Side-chain substitutions in a minibinder designed against a Streptomyces DUF2867 domain-containing protein

The surface covered by the binder was a largely helical face of the target, a DUF2867 domain-containing protein from Streptomyces. It combined leucines, small residues such as alanine and glycine, and several basic side chains. Every structure and every outcome described here was computed, and none was measured.

Target sequence: MPLSRALPVHRTAVDPAGAHYASAFAAPVAGLPPLSPEAWARIVFEGAPVALQRCLYAAWRGGLGLRLGPRGARRHVLGWPITATGPGSITLEARSPLLTARNVIRTGGSLVTWSTFVHVTGRTGRAVWASAAPLHHQTVPLLLKRATREVAARA

Starting binder sequence: MDFRAFVEAVLRELTPEERRTFERRVEEVDRAVEEAGGNLEAVRPNEPLIKALLLAIILAEREERRARQ

Computed backbone of the complex, before any changes:
């Protein structure tokens, strides 16, 4: 049980698959209770403190213009429509006139991985995402690390 | 509550140190845009986005600090 040593969230390689932006971050979860990808997604997003959740939702809906649903609905995770599920993955996808964003959370072996894919539309879409991308890079590891601490605390 | 009012409400709940960090990081984002040859006028609609994401980061860093105590 690696409880006394926090293994860092690390950026890992991802195939862009034609997206204008792609990134992936992984956290080790060996020794943590096994959780489904949906459970991980809900802890990452809906398990965060409420003020943090509201900042994220505001940024996505108010800032990026993403079409989000109700924050508490079964077919959404913090407003993101669930567009695919599998035994080792969940896909959260939302669109605006300027961009489409897809977040994929995978579980496999000893890792939980959060991948993000963005397609932008036109110069405005490129500019909006270019402004957000560096902050996205900072946000994901913090949220993922918090989620692993939450899961460990529940054990 | 509208988006800008929400951002202001969260700002009021930050510590003075967190507010200074927020202000510094806003300026750093603006400078990075200018250095990349961007036009601040073209990214002005993104200001609320940047502020909301910076607040999320600051709140997440707060959680990290609390977890280390």
């Amino acid at each position: 049980m690696p409880l006394s040593r926090a293994l860092p969230v690390h950026r890992t390689a991802v195939d862009p698959a034609g997206a204008h932006y792609a990134s992936a971050f992984a956290a080790p979860v060996a020794g943590l209770p096994p959780l489904s990808p949906e459970a991980w997604a809900r802890i990452v997003f809906e398990g965060a403190p409420v003020a943090l959740q509201r900042c994220l939702y505001a940024a996505w809906r108010g800032g990026l213009g993403l079409r989000l649903g109700p924050r508490g609905a079964r077919r959404h995770v913090l407003g993101w429509p669930i567009t695919a599920t599998g035994p080792g993955s969940i896909t959260l996808e939302a669109r605006s006139p300027l961009l489409t964003a897809r977040n994929v959370i995978r579980t496999g072996g000893s890792l939980v991985t959060w991948s993000t894919f963005v397609h932008v539309t036109g110069r405005t879409g490129r500019a909006v995402w270019a402004s957000a991308a560096p902050l996205h890079h900072q946000t994901v590891p913090l949220l993922l690390k918090r989620a692993t601490r939450e899961v460990a605390a529940r054990a | 509550m509208d988006f800008r009012a929400f951002v202001e409400a969260v700002l009021r709940e930050l510590t003075p140190e967190e507010r200074r960090t927020f202000e510094r990081r806003v300026e750093e984002v603006d400078r990075a845009v200018e250095e990349a040859g961007g036009n601040l006028e073209a990214v002005r609609p993104n200001e609320p986005l940047i502020k909301a994401l910076l607040l999320a980061i600051i709140l997440a860093e707060r959680e990290e600090r609390r977890a280390r105590q």

The 69-residue binder met this surface mainly through its fourth helix, with help from its first. Each variant was built on and compared with the baseline, meaning the best design up to that point, initially the starting sequence. All substitutions were in the binder.

The first variant changed Glu64 to Gln. This glutamate, near the end of the fourth helix, had lain against the target's Lys145 and formed salt bridges with both Lys145 and Arg149. The substitution was predicted to diminish binding greatly. Gln64 only grazed the target's Leu142, Lys145 and Arg149, and the binder moved on the surface. Glutamine is close to glutamate in size but neutral, so the loss of charge pairing was the likely cause.

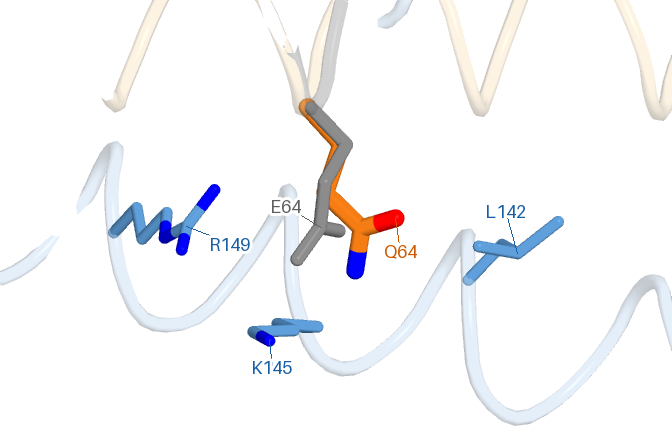
Glu64 to Gln beside the target's Leu142, Lys145 and Arg149, with the old side chain in gray, the new one in orange and target residues in blue. Dashes in these pictures mark polar contacts in a single prediction; only those that persist from model to model count as bonds in the text.

The same salt-bridging position was next changed from Glu64 to His. The modelled interaction became far weaker. No reliable placement of the binder emerged, leaving no new contacts to examine. Histidine is mostly uncharged at neutral pH and presumably could not replace a carboxylate facing lysine and arginine.

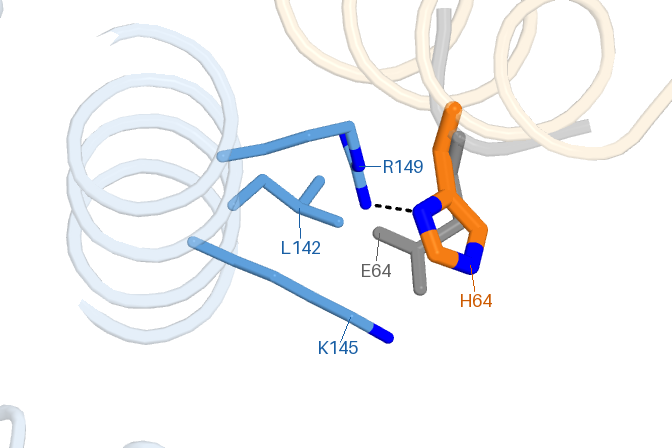
Glu64 to His, shown with the target's Leu142, Lys145 and Arg149.

Ala60 to Pro was combined with Glu63 to Arg. Both sites lay in the fourth helix, where the alanine had touched the target's Leu142 and the glutamate its Pro49. By the model, this variant was much less likely to bind, and its position on the target was uncertain. Proline tends to disrupt a helix, and arginine brought positive charge toward an already basic region. Either could have been responsible.

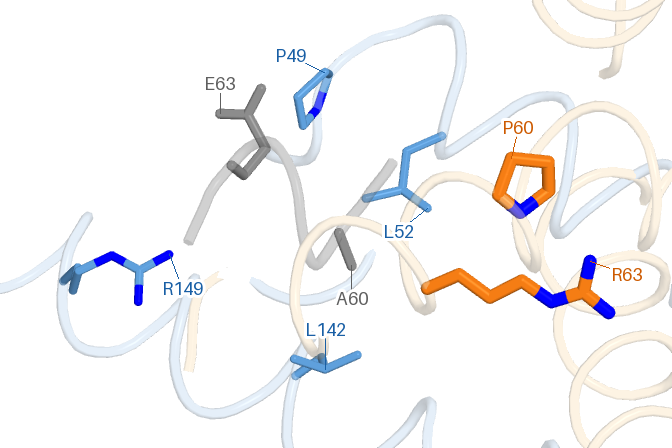
Ala60 to Pro and Glu63 to Arg, laid onto the earlier design's pose, with the target's Pro49, Leu52, Leu142 and Arg149.

Another variant paired Phe6 to His with Leu54 to Lys. Phe6, in the first helix, had rested against the target's Arg54, Cys55 and Ala58, while Leu54, in the fourth, had met the target's Leu135. The predicted effect was strongly negative. Again the model settled on no dependable arrangement of the complex. Both substitutions made a hydrophobic contact residue more polar, a plausible explanation, although their shares could not be separated.

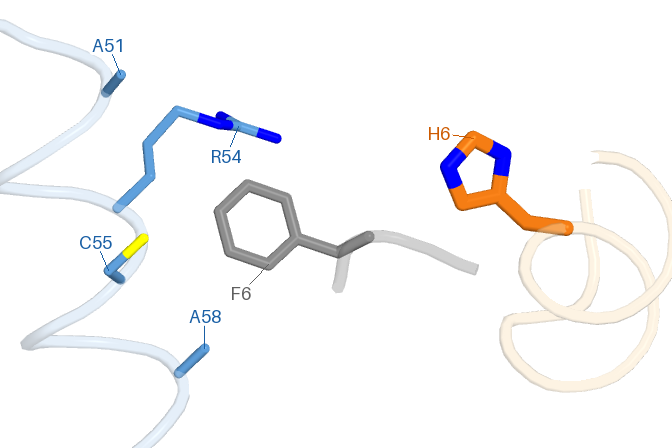
Phe6 to His, laid onto the earlier design's pose, with the target's Ala51, Arg54, Cys55 and Ala58.

Ile50 to Phe was tested together with Glu64 to Asp. Ile50, early in the fourth helix, had contacted the target's Ser131 and Leu135, and Glu64 had supplied the salt bridges described above. The pair was expected to reduce affinity sharply. Asp64 retained the bridges to Lys145 and Arg149, but Phe50 kept only Ser131. The binder's Arg25 gained a hydrogen bond to the target's Gln138, while its Asn46 lost one to Ser131 and its first helix gave up some contacts. Keeping the negative charge was thus not enough in this combination. The bulky ring or the shorter acid may have disturbed the fit.

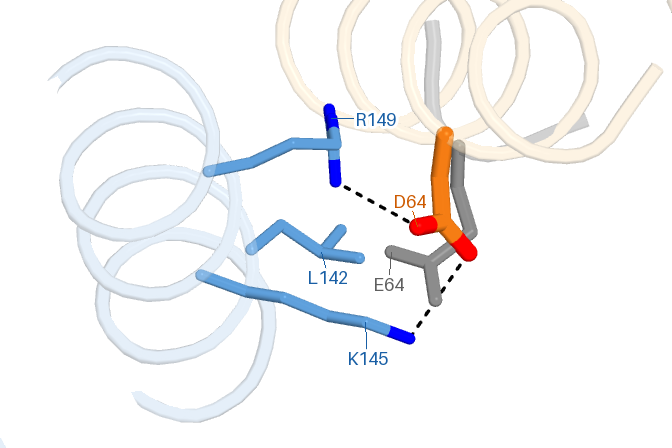
Glu64 to Asp, shown with the target's Leu142, Lys145 and Arg149.

Val10 to Thr and Leu49 to Ile were then introduced together. Val10, in the first helix, had touched the target's Cys55, and Leu49, in the fourth, had spanned its Ala59, Gly63 and Leu64. Predicted binding fell steeply. Thr10 made only a marginal contact with Cys55, and Ile49 reached Gly63 alone. These conservative changes apparently thinned the nonpolar packing at both sites, though neither was tested by itself.

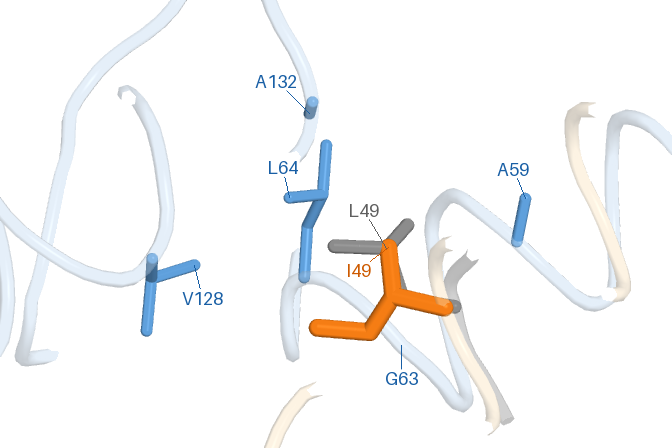
Leu49 to Ile, shown with the target's Ala59, Gly63, Leu64, Val128 and Ala132.

The next variant carried Phe6 to Tyr and Ala60 to Val. The phenylalanine had covered the target's Arg54, Cys55 and Ala58, and the alanine had faced its Leu142. The modelled interaction weakened greatly. Tyr6 nevertheless kept the ring's contacts and added a hydrogen bond to the backbone of the target's Ala51, while Val60 reached the target's Leu52, Leu142 and Leu143. Nearby, the binder's Ala56, Ile57 and Glu61 lost contact with the target's Leu56, Leu135 and Leu142, respectively. The larger side chains may have gained local contacts at the expense of the seating of the fourth helix.

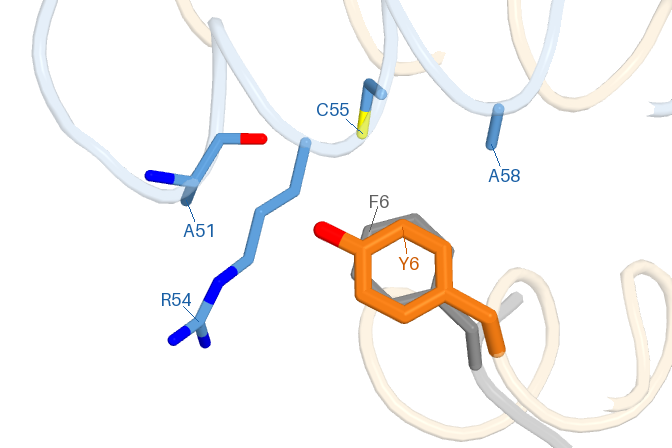
Phe6 to Tyr, shown with the target's Ala51, Arg54, Cys55 and Ala58.

In the third helix, Val43 to Glu altered a residue that had only brushed the target's Ser131. This substitution was predicted to boost binding, and the variant became the baseline. Glu43 likewise made little contact with Ser131, so the contacts did not explain the gain. Long-range attraction to the basic target was one possibility.

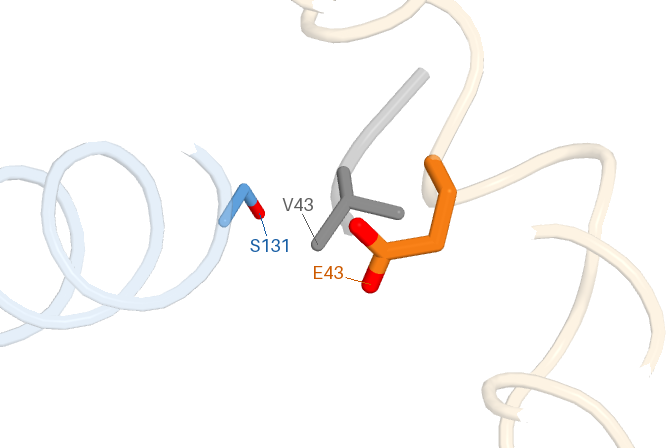
Val43 to Glu, shown with the target's Ser131.

Leu53 to Met and Leu59 to Glu were made on this background, both in the fourth helix. Leu53 had sat against the target's Ala59, Ala132 and Leu135, and Leu59 against its Ala51 and Leu52. The model rated the variant far less likely to bind. Met53 exchanged Ala59 for the target's His136, Glu59 remained beside Ala51 and Leu52, and the binder's Val10 lost the target's Cys55. A carboxylate against nonpolar residues has no partner to offset its loss of water, which made Glu59 the more plausible cause, though it was not isolated.

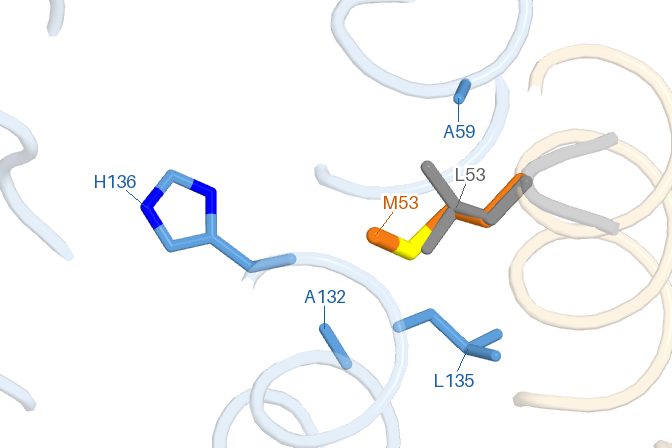
Leu53 to Met, shown with the target's Ala59, Ala132, Leu135 and His136.

Asn46 to Glu changed the loop before the fourth helix, where the asparagine had touched the target's Val128 and hydrogen-bonded to its Ser131. The predicted effect was neutral, and the baseline was retained. Glu46 contacted both residues without the hydrogen bond, suggesting that this bond was dispensable.

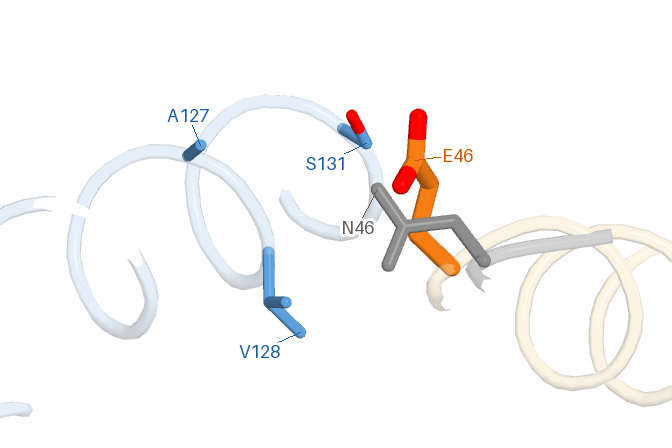
Asn46 to Glu, shown with the target's Ala127, Val128 and Ser131.

Asn46 to Val was then paired with Pro48 to Val. The asparagine had engaged Val128 and Ser131 as before, whereas the proline, at the start of the fourth helix, had made no lasting contact with the target. Together they were expected to enhance affinity, and both were carried forward. Val46 only skimmed its neighbours, but Val48 lay against the target's Gly62 and Gly63. The binder's Leu49, Ala52 and Leu55 gained the target's Ala132, Ala58 and Cys55, respectively, while its Phe3 lost several contacts. Glycines leave backbone exposed for a nonpolar side chain to cover, which may have helped, but the gain belonged to the pair.

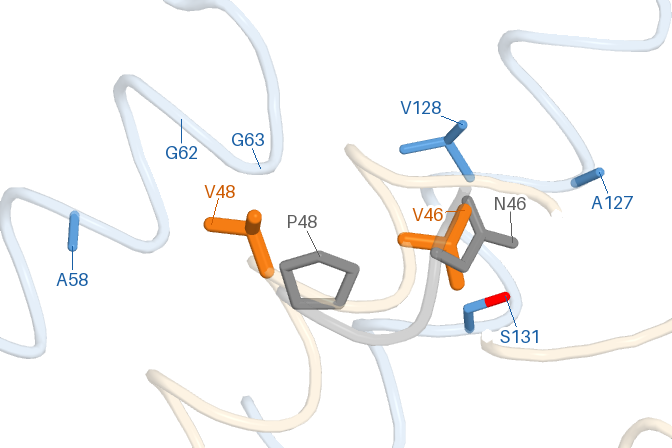
Asn46 to Val and Pro48 to Val, shown with the target's Ala58, Gly62, Gly63, Ala127, Val128 and Ser131.

Val48 to Leu was combined with Leu53 to Met. In the new baseline, Val48 had covered the target's Gly62 and Gly63, and Leu53 its Ala59 and Leu135. The modelled interaction stayed about as strong, and neither substitution was kept. Leu48 touched only Gly62, Met53 met the target's Ala132, Leu135 and His136, and the binder's Phe3 gained contacts. That methionine was tolerated here added to the suspicion that Glu59 had caused the earlier decline.

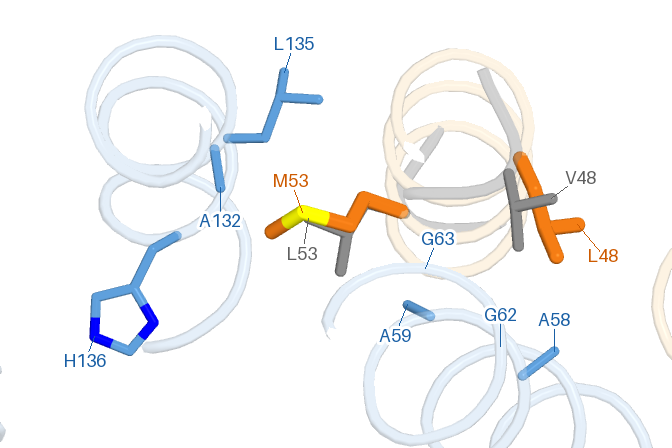
Val48 to Leu and Leu53 to Met, shown with the target's Ala58, Ala59, Gly62, Gly63, Ala132, Leu135 and His136.

Glu34 to Arg reversed a charge in the second helix, at a site with no persistent target contact. Predicted binding was essentially unchanged, so the baseline stood. Arg34 also stayed clear of the target, which probably explained the indifference.

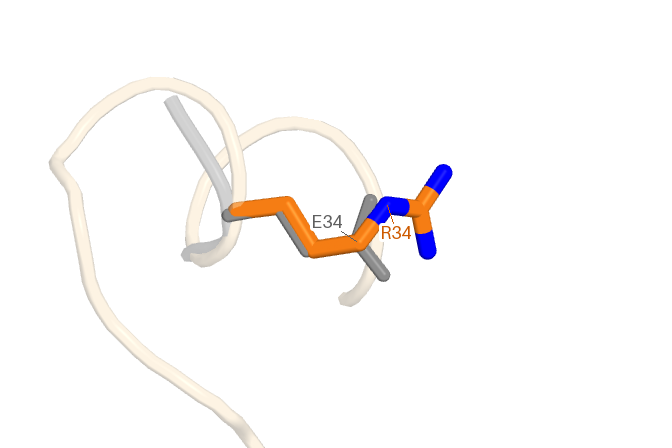
Glu34 to Arg, with no target residue near enough to be drawn.

Leu49 to Thr was made alongside Ile57 to Met. The leucine had contacted the target's Ala59, Gly63, Leu64 and Ala132, and the isoleucine, midway along the fourth helix, its Leu135, Gln138 and Thr139. By the model, the variant was about as likely to bind as the baseline, and it was not adopted. Thr49 kept Gly63 and Leu64 and hydrogen-bonded to the Leu64 backbone, while Met57 retained only Gln138. The new bond, with small gains by the binder's Phe6 and Val46, may have offset the lost packing.

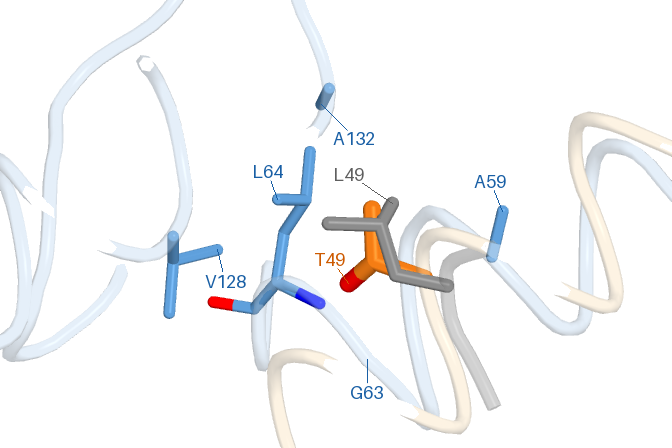
Leu49 to Thr, shown with the target's Ala59, Gly63, Leu64, Val128 and Ala132.

Glu43 to Ile was coupled with Leu55 to Ala. By this stage Glu43 had no consistent target contact, and Leu55, in the fourth helix, leaned on the target's Cys55. The predicted effect was positive, and this variant became the baseline. Ile43 made slight contact with the target's Ser131, Ala55 made no sustained contact, and the binder repositioned. Its Met1 gained the target's Arg54 and its Phe3 gained Cys55 and Ala58, while its Val48 left the glycines and its Phe6 left Arg54. Removing the leucine's bulk may have let the first helix settle differently, although neither substitution could be credited alone. Position 43 evidently did not require an acid in this setting.

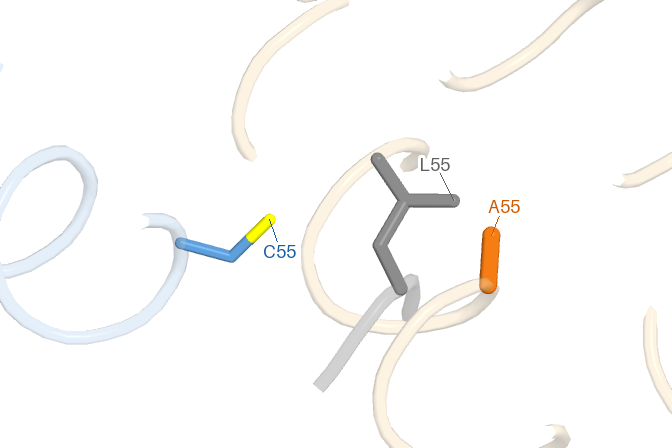
Leu55 to Ala, shown with the target's Cys55.

Leu49 to Met was then tried with Ala56 to Phe. In the repositioned binder, Leu49 had touched the target's Ala58 and Gly62, and Ala56 its Leu52 and Cys55. These substitutions were expected to reduce affinity substantially. Met49 contacted the target's Ala59 and Gly62, and Phe56 added its Ala51, but the binder's Met1, Phe3 and Phe6 lost Arg54, Cys55 and Ala51, respectively. The large ring may have crowded out the first helix, although a contribution from Met49 could not be excluded.

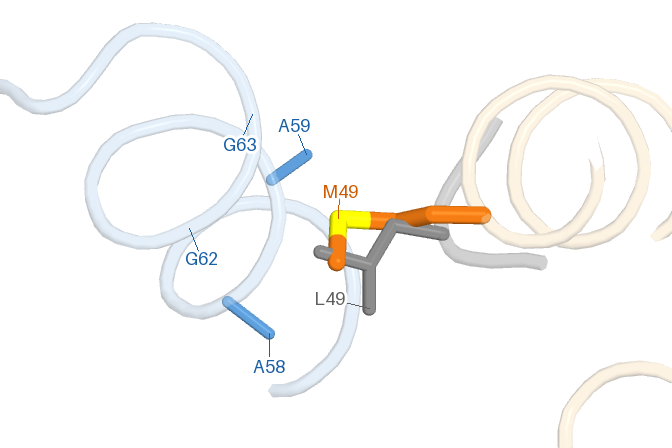
Leu49 to Met, shown with the target's Ala58, Ala59, Gly62 and Gly63.

The best design overall differed from the start by Val43 to Ile, Asn46 to Val, Pro48 to Val and Leu55 to Ala. It was predicted to bind far better than the starting design, and its interface was modelled with confidence.

Final binder sequence: MDFRAFVEAVLRELTPEERRTFERRVEEVDRAVEEAGGNLEAIRPVEVLIKALLAAIILAEREERRARQ

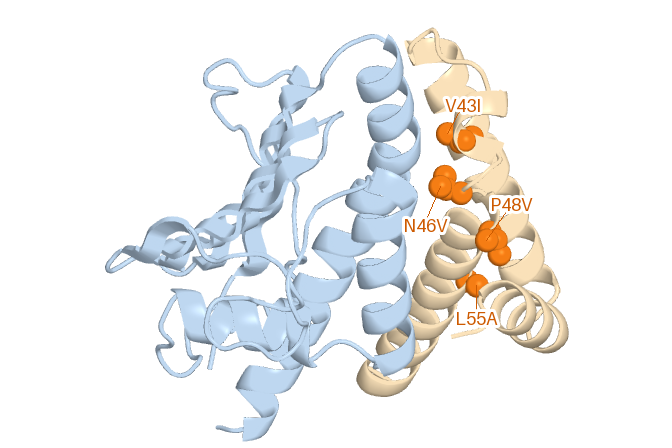
The whole final complex, with the target in pale blue, the binder in pale orange and the side chains that differ from the start as orange spheres.

The predictions favored a mostly nonpolar binding face with an acidic end. The clearest preference was for glutamate at binder position 64, facing the target's Lys145 and Arg149, and in the final model the binder's Glu63 also paired with the target's Arg146. The binder's Ile50, Leu53 and Leu54 supplied aliphatic packing around the target's Leu135, and its Phe3 and Phe6 supplied aromatic cover around Cys55. Its Leu49 lay over the target's Ala58 and Gly62, its Ile57 met Gln138, and its Val29, Ala32 and Val33 covered Ser131 and Pro134. Small residues were favored at binder positions 56 and 60, beside the target's Leu52 and Leu142, as were valines at 46 and 48 and isoleucine at 43 with alanine at 55, though all on evidence from paired substitutions. The predictions argued most directly against removing the charge at position 64. Less directly, they disfavored proline within the fourth helix, positive charge near the basic patch, charged residues at nonpolar contacts such as positions 54 and 59, and added bulk where the helices already sat close to the target.